Biochemist: Which surface of the target does this antibody Fv cover?

Structural biologist: A helical face of ArsD, the arsenical resistance operon repressor from Trichococcus, and the loops around it.

Biochemist: Here is the target: MDIEYYVFDKTNAQSEKVEVAIEIMRSLSMYKDLFKDSNNYFLYSLKHSQKEFKENKDVWNLIETHGMDILPVVCIDKKIYKTKDVLSVEEMGALTNSAISYQIDDTSS

And the starting binder: VH: QVQLVQSGAEVKKPGASVKVSCKASGYTFILYVDHWVRQAPGQGLEWMGYIYPLSGTTKYNEKFRGKATMTSDTSASTAYMELSSLRSDDTAVYYCARQNILRPTMDYWGQGTTVTVSS VL: DIVMTQSPSTLSASVGDRVTITCKASQDIGEYLAWYQQKPGKAPKLLISDATKLRSGVPSRFSGSGSGTEFTLTISSLQPDDFATYFCQQRDLFPLTFGQGTKLEIK

Here is the predicted structure of the unmutated complex.
């Protein structure tokens, strides 16, 4: 699966929950193949990933129609899965490798 | 308490190899990336690569590909780095450092292992 | 590779001084920068993560700032224990890279 986050930049993050989730996704996207090539993880921020935002017509149309408050947006296999939120630990475990869910639980302290 | 204890200093001749160990305690070994970082005498820090013991996945700085081999023994909570075909410019202090892949940086470091390569 | 350039290379200061060390990245790395302290014969010690986040147990006189390509480490009132070498390190892209270091010496 391709899991994509479209987010505010960290300096403008809306909540601690969202900041932690952005950090987790950043790490997953950077450390590719750690979990045996089961999924691909992408983190796109407004400041650094404007090309990727504009190339995703569905995400870009949501921003133009509803404003920046639609962020964060989660896409799974190129389809919008969630708006205004990030994946929960349970969703991450169900959609991805269970080792990722275990890692998230260890770091949430 | 989190601790990384490295093997002792090594003196080697050019062309030899050396295997440095990094024994972890006080945390769940397989959940953390083990990085290797070198510091040549009087110089800065240079990232060599990592191993993730849960999966055995490695990533190498291309500068050290073919020079360094990183492995782990999960039953002993120990990471290893082997340096092959040693040259005098491989003389350095070699550190292991841990990182939770979901957190920002290398938070605990081993004490370092001095490898000296001389004829 | 992302080149991290620190300035100054050596800094002489007295106890009580306010000290600023800078780190420049060759490209935008967001906030993905750490600061480490290293004393002679010792391993580096993490001080600050993500440019500004002080590690638990690190004295509050240490602070970090910046984003993008320019970052600073500030010690508000220098103590004897603070004489060491300081390294920045980016974690935006592999290979991970460190600055060349700033040696903070007693004046």
């Amino acid at each position: 699966m391709d899991i994509e986050y479209y987010v505010f930049d960290k300096t403008n993050a809306q909540s601690e929950k969202v900041e932690v989730a952005i950090e987790i996704m950043r790490s997953l996207s950077m450390y590719k193949d750690l979990f045996k090539d089961s999924n691909n993880y992408f983190l796109y921020s407004l400041k650094h990933s404007q090309k990727e935002f504009k190339e995703n017509k569905d995400v870009w149309n949501l921003i133009e129609t509803h404003g920046m408050d639609i962020l964060p947006v989660v896409c799974i296999d190129k389809k919008i899965y969630k708006t205004k939120d990030v994946l929960s630990v349970e969703e991450m475990g169900a959609l991805t490798n269970s080792a990722i869910s275990y890692q998230i639980d260890d770091t949430s302290s | 308490q989190v601790q990384l204890v490295q093997s002792g200093a090594e003196v080697k001749k050019p062309g030899a190899s050396v295997k440095v160990s990094c024994k972890a305690s006080g945390y769940t070994f397989i959940l953390y990336v083990d990085h290797w970082v070198r510091q040549a005498p009087g110089q800065g820090l240079e990232w060599m690569g990592y191993i993730y013991p849960l999966s055995g996945t490695t990533k190498y700085n291309e500068k050290f590909r073919g020079k360094a081999t990183m492995t782990s023994d999960t039953s002993a909570s120990t990471a290893y780095m082997e340096l092959s075909s040693l040259r005098s410019d491989d003389t350095a202090v070699y550190y292991c450092a841990r990182q939770n892949i979901l957190r920002p940086t290398m938070d605990y470091w081993g004490q370092g292992t001095t490898v000296t390569v001389s004829s | 590779d992302i080149v991290m350039t620190q300035s100054p290379s050596t800094l002489s200061a007295s106890v009580g001084d306010r000290v600023t060390i800078t780190c420049k990245a060759s490209q935008d790395i967001g906030e993905y920068l750490a600061w480490y302290q290293q004393k002679p014969g010792k391993a580096p010690k993490l001080l600050i993560s993500d440019a500004t986040k002080l590690r638990s147990g690190v004295p509050s006189r240490f602070s970090g700032s910046g984003s993008g390509t320019e970052f600073t480490l500030t010690i508000s009132s220098l103590q004897p224990d603070d004489f060491a070498t300081y390294f920045c390190q980016q974690r935006d892209l592999f290979p991970l890279t460190f600055g060349q270091g700033t040696k903070l010496e007693i004046k």

Structural biologist: Structures and effects on binding alike are computed, not measured. H: and L: mark the binder's heavy and light chains, target residues have no prefix, and each chain is numbered sequentially.

Biochemist: With H:L102→H and L:L93→F, is binding increased, decreased or unchanged?

Structural biologist: Decreased, by prediction. H:L102 rests against I24, Q103, I104 and T107, while L:L93 grazes M30. The variant cannot be placed reliably on the target, so the cause is unclear.

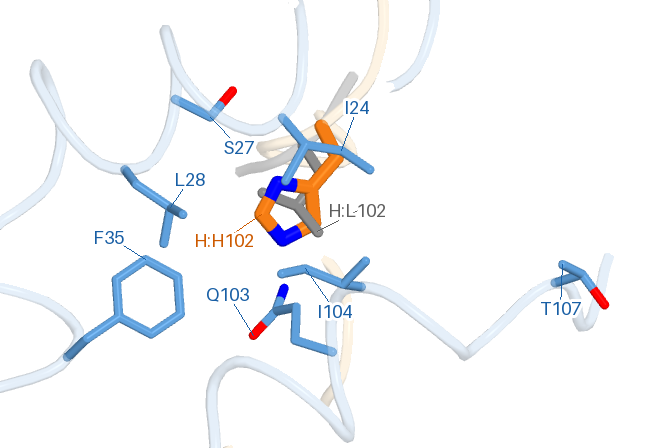
H:L102→H near I24, Q103 and I104, with the old side chain gray, the new one orange and target residues blue. Each close-up shows one of several predicted models, with close polar atoms joined by dashes; only those that persist from model to model count as bonds in the text.

Biochemist: Is L:E31→R with L:Y32→T worth it?

Structural biologist: Probably not; binding is predicted to fall. The glutamate meets K10 and T11, and the tyrosine meets R26. Arginine might repel K10, but the new binding geometry is too uncertain to tell.

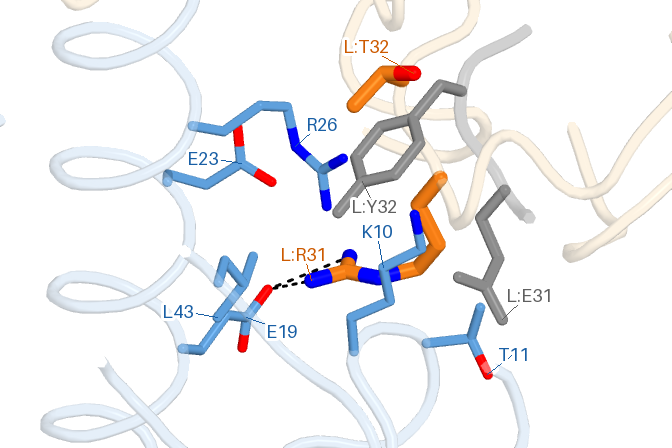
L:E31→R and L:Y32→T near K10, T11 and R26.

Biochemist: Would H:L102→I with L:D50→G leave this binder worse at gripping the target, or better?

Structural biologist: Neither, as modelled. Isoleucine keeps the I24, Q103 and I104 contacts. Glycine removes a salt bridge to K10, but also a negative charge near E23, so those effects may cancel.

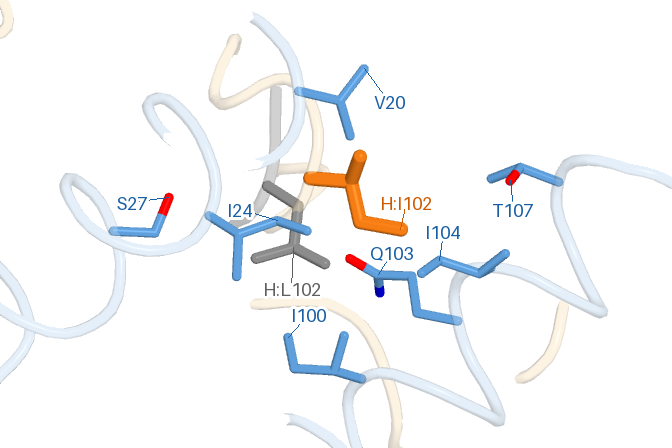
H:L102→I near I24, Q103 and I104.

Biochemist: Is L:Y32→E an improvement?

Structural biologist: No, predicted binding is about the same. A salt bridge replaces the ring's contact with R26, and L:D50 switches its own salt bridge from K10 to R26. It looks like an even trade.

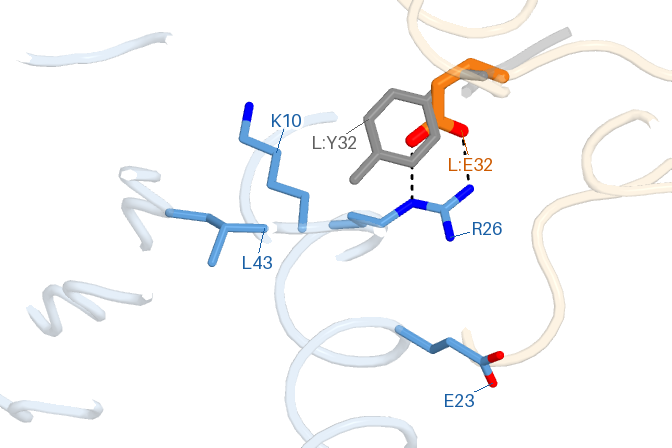
L:Y32→E near K10, E23 and R26.

Biochemist: Would H:F29→G with H:I101→L be a step backward?

Structural biologist: No, a large predicted step forward, and it becomes the current lead. H:L101 keeps the backbone hydrogen bond to S27 and the Y31 contact, but leans on S27 instead of L34 and F35. H:G29 only brushes Q103, yet neighbouring H:I30 now engages A99 and Q103. Removing the phenylalanine, which has no stable target contact, may let that loop settle closer, though neither mutation can take sole credit.

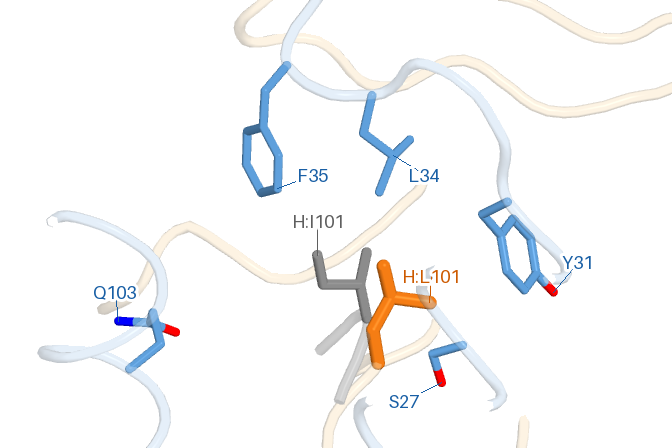
H:I101→L near S27, Y31, L34 and F35.

Biochemist: How would you classify the effect of H:P104→G?

Structural biologist: Predicted binding increases, making this the current lead. Both residues merely skim E23, but H:L31 gains contact with I24. The benefit is probably indirect, with glycine relaxing a loop that proline constrains.

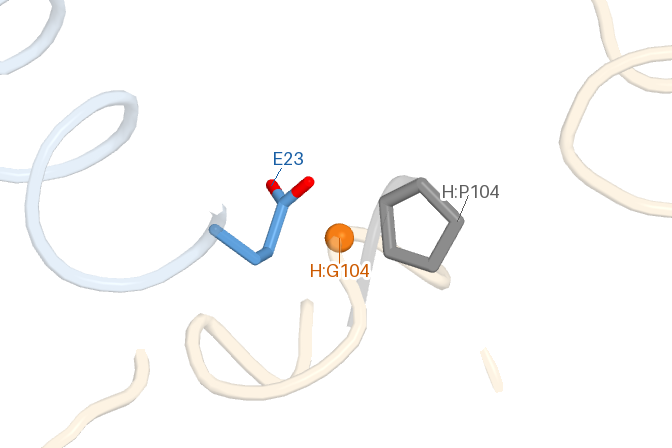
H:P104→G beside E23.

Biochemist: I'm thinking about H:L102→Q with L:G30→E. Worth it?

Structural biologist: Probably, yes. A gain is predicted, and both join the current lead. Glutamine retains leucine's contacts with V20 and I24, trades T107 for Y102 and Q103, and hydrogen-bonds to the Q103 backbone. Where glycine hardly reaches H48, glutamate lies against it and forms a salt bridge with K10. Either new polar link could contribute.

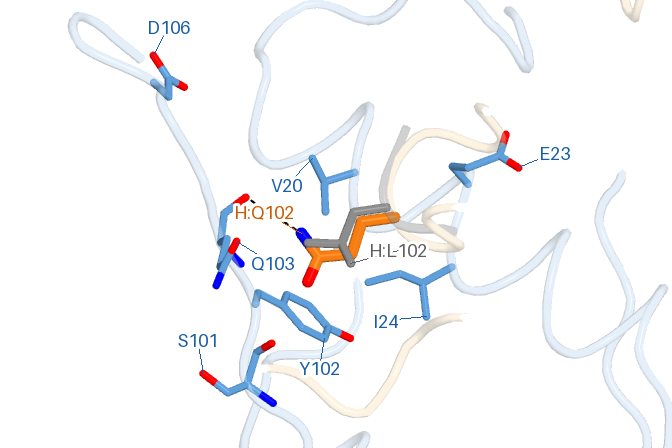
H:L102→Q near V20, I24, Y102 and Q103.

Biochemist: Hypothetically, is H:V33→Y with L:E30→Q worse or better?

Structural biologist: Far worse, by prediction. Tyrosine keeps valine's Y31 contact and adds L34, but H:I30 and H:L31 lose F35, perhaps displaced by its bulk. Glutamine also reduces the K10 salt bridge to a hydrogen bond. Either could be costly.

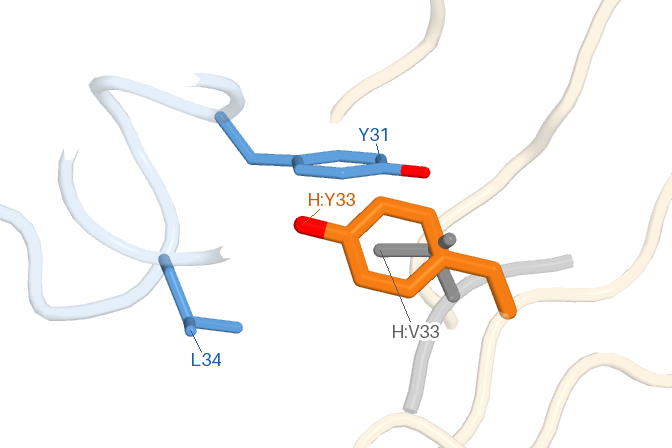
H:V33→Y beside Y31 and L34.

Biochemist: Does H:Y50→G with H:G104→A improve binding?

Structural biologist: No, a large regression is predicted. Glycine removes the ring that lies against Y31, while H:A104 skims E23 as before. The lost packing is a plausible cause, though alanine may also restrict its loop.

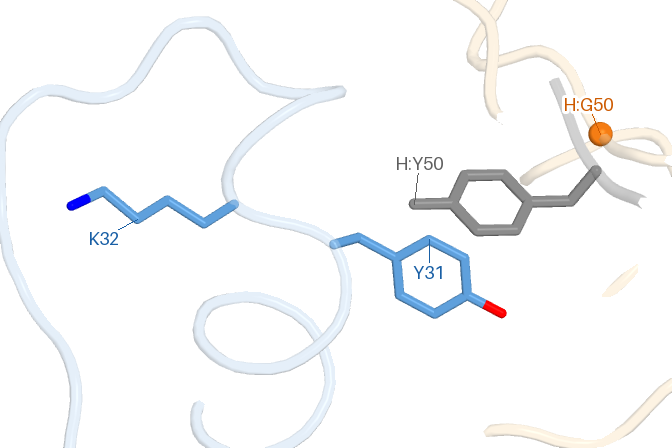
H:Y50→G near Y31 and K32.

Biochemist: Would H:I30→V with L:F94→L set the binder back?

Structural biologist: No, the prediction is more like standing still, so the current lead stays. Valine loses F35 and loosens contact with I100, while leucine covers M30 and Y31 as phenylalanine does. Both sites seem to tolerate smaller hydrophobic residues.

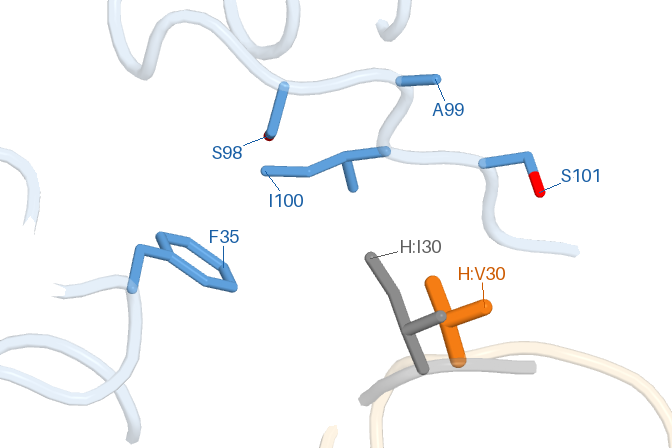
H:I30→V near F35, I100 and S101.

Biochemist: Classify H:Y50→I for me.

Structural biologist: Predicted binding decreases. Isoleucine still reaches Y31 and adds L34, but H:T28 loses its hydrogen bond to Q103, and H:I30 leaves F35 and I100. This single mutation suggests that tyrosine supplies something beyond hydrophobicity, perhaps its flat aromatic shape.

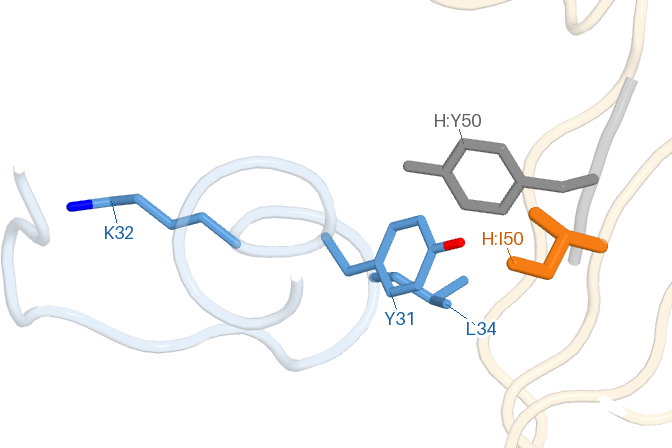
H:Y50→I near Y31, K32 and L34.

Biochemist: Is H:Y52→L with L:L96→T worthwhile?

Structural biologist: Not for binding; no real change is expected. H:L52 keeps L34 and exchanges F35 for Y31, while H:L54 picks up F35, possibly compensating. L:T96 gives up only a faint M30 contact.

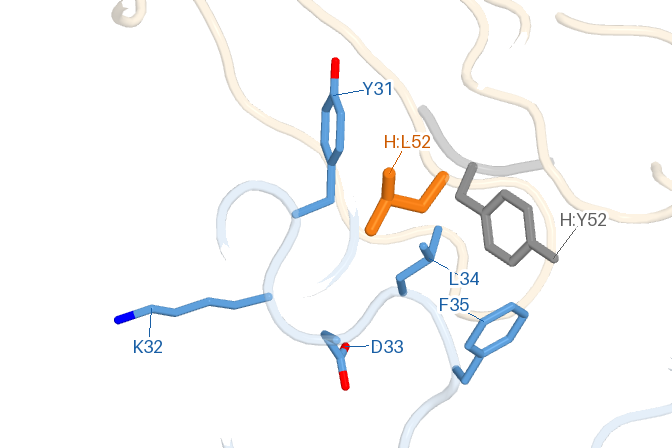
H:Y52→L near Y31, L34 and F35.

Biochemist: Hypothetically, would H:I30→Y weaken the binder's hold on the target or strengthen it?

Structural biologist: Neither, as computed. Isoleucine's packing against F35 and I100 gives way to glancing contacts with A99 and S101. As with valine, that packing appears dispensable.

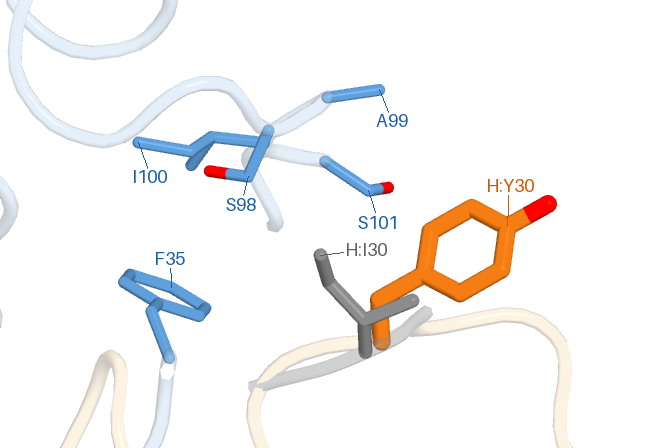
H:I30→Y near F35, A99, I100 and S101.

Biochemist: Does H:L101→N with L:E30→H represent an improvement?

Structural biologist: No, a large predicted regression. Asparagine loses leucine's Y31 contact and the backbone hydrogen bond to S27. Histidine hydrogen-bonds to H48 but forfeits the K10 salt bridge, although L:D50 regains one. A polar residue may suit the surface by Y31 poorly, but the two effects cannot be separated.

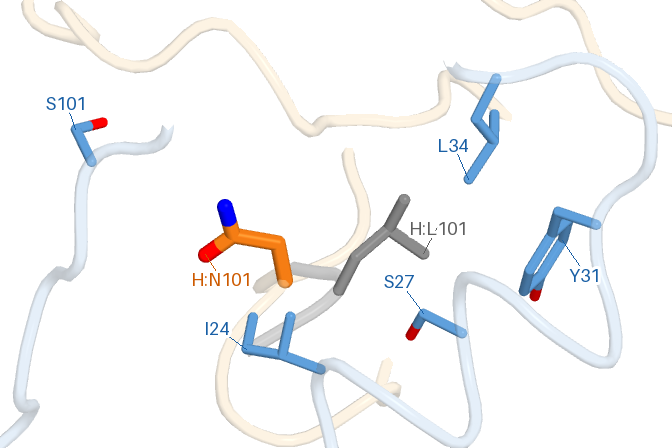
H:L101→N near I24, S27 and Y31.

Biochemist: Would H:Q102→R with L:F94→Y be a step backward?

Structural biologist: Yes, modelled binding worsens. Arginine keeps V20 but leaves I24, Y102 and Q103 for I104 and D106, perhaps being too long for glutamine's niche. Tyrosine keeps the M30 and Y31 contacts and adds a hydrogen bond to Y31, while H:V33 loses touch with that ring. Either mutation could be responsible.

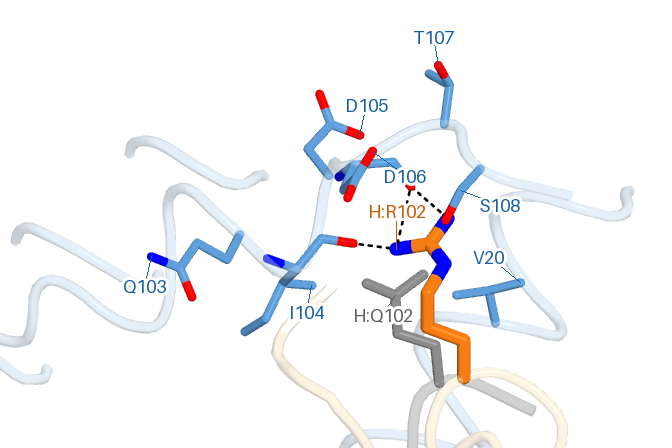
H:Q102→R near V20, Q103, I104 and D106.

Biochemist: With H:S55→T, is binding increased, decreased or unchanged?

Structural biologist: Essentially unchanged, by prediction. Serine only brushes D33, L34 and K36, whereas threonine sits against F35 and K36, with hydrogen bonds to L34 and K36. Losses elsewhere, including the H:T28 bond to Q103, may offset this.

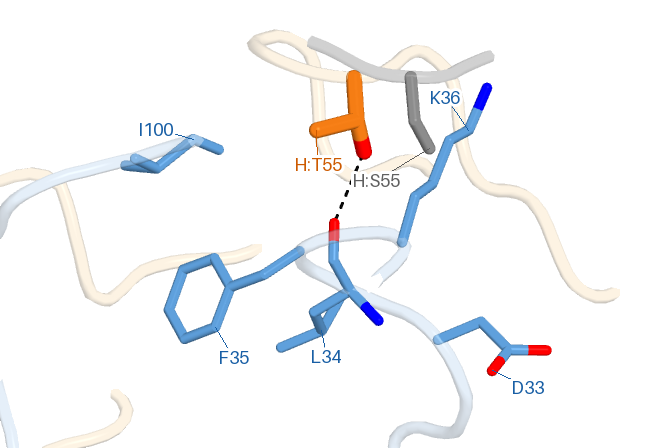
H:S55→T near L34, F35 and K36.

Biochemist: What about L:E31→M? Worth it?

Structural biologist: Not for binding, which is expected to hold steady. Methionine touches T11, giving up glutamate's K47 salt bridge and H48 hydrogen bond. Relief of repulsion from D9, and a new bond from L:E30 to H48, may balance that.

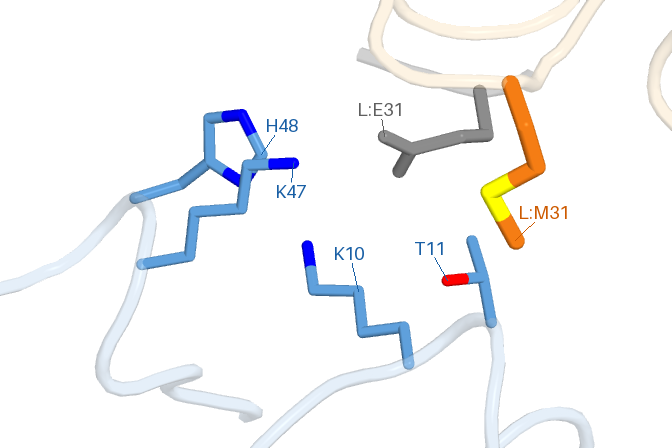
L:E31→M near T11, K47 and H48.

Biochemist: Would L:R91→W with L:D92→M be worse or better?

Structural biologist: Worse, by prediction. Both backbone hydrogen bonds to R26 survive, but the salt bridges from L:R91 to E23 and L:D92 to R26 disappear. Tryptophan's new packing against R26 apparently cannot make up for them.

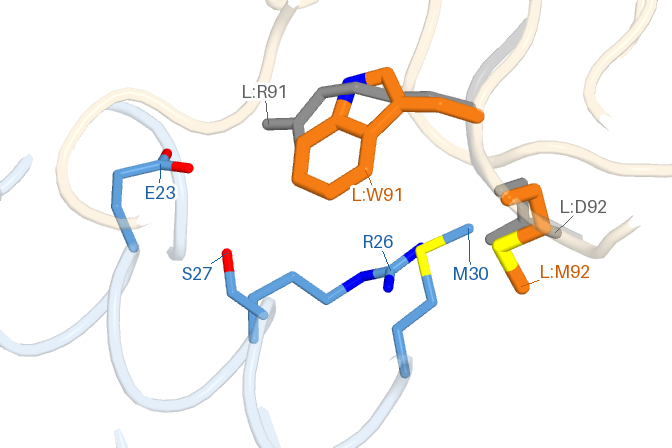
L:R91→W and L:D92→M near E23 and R26.

Biochemist: Which variant ranks best overall?

Structural biologist: The current lead, carrying H:F29→G, H:I101→L, H:L102→Q, H:P104→G and L:G30→E. It is predicted to bind far better than the start, with a confidently modelled interface.

Its sequence is: VH: QVQLVQSGAEVKKPGASVKVSCKASGYTGILYVDHWVRQAPGQGLEWMGYIYPLSGTTKYNEKFRGKATMTSDTSASTAYMELSSLRSDDTAVYYCARQNLQRGTMDYWGQGTTVTVSS VL: DIVMTQSPSTLSASVGDRVTITCKASQDIEEYLAWYQQKPGKAPKLLISDATKLRSGVPSRFSGSGSGTEFTLTISSLQPDDFATYFCQQRDLFPLTFGQGTKLEIK

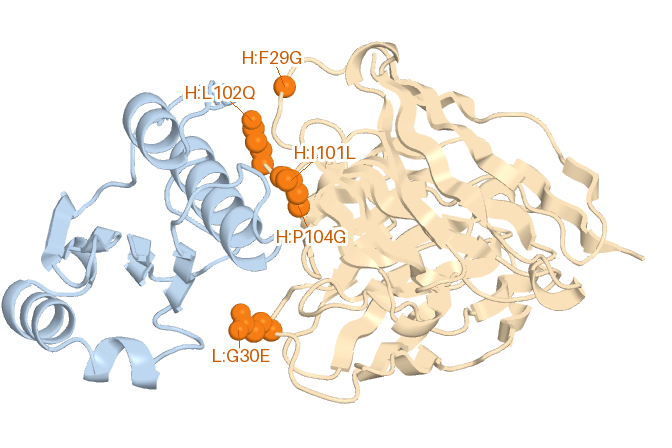
The whole final complex, with the target pale blue, the binder pale orange and side chains that differ from the start as orange spheres.

Biochemist: So what does this target want from a binder?

Structural biologist: The predictions favor hydrophobic packing around Y31, with tyrosine at H:50, leucine at H:101 and a compact valine at H:33. They favor glutamine at H:102, lying along V20 and I24 while bonding to the Q103 backbone, and glycine at H:104 and perhaps H:29. On the light chain they favor complementary charges: acids at L:30 for K10 and L:92 for R26, and arginine at L:91 for E23. Of these preferences, only H:50 and H:104 rest on single mutations; the others are inferred from pairs.

The mutations at H:30, H:52 and H:55 appear tolerated, as does methionine at L:31. The predictions argue against removing the H:50 ring and, less certainly, against bulk at H:33, a small polar residue at H:101, histidine or arginine at H:102, and giving up the charges at L:30, L:91 and L:92.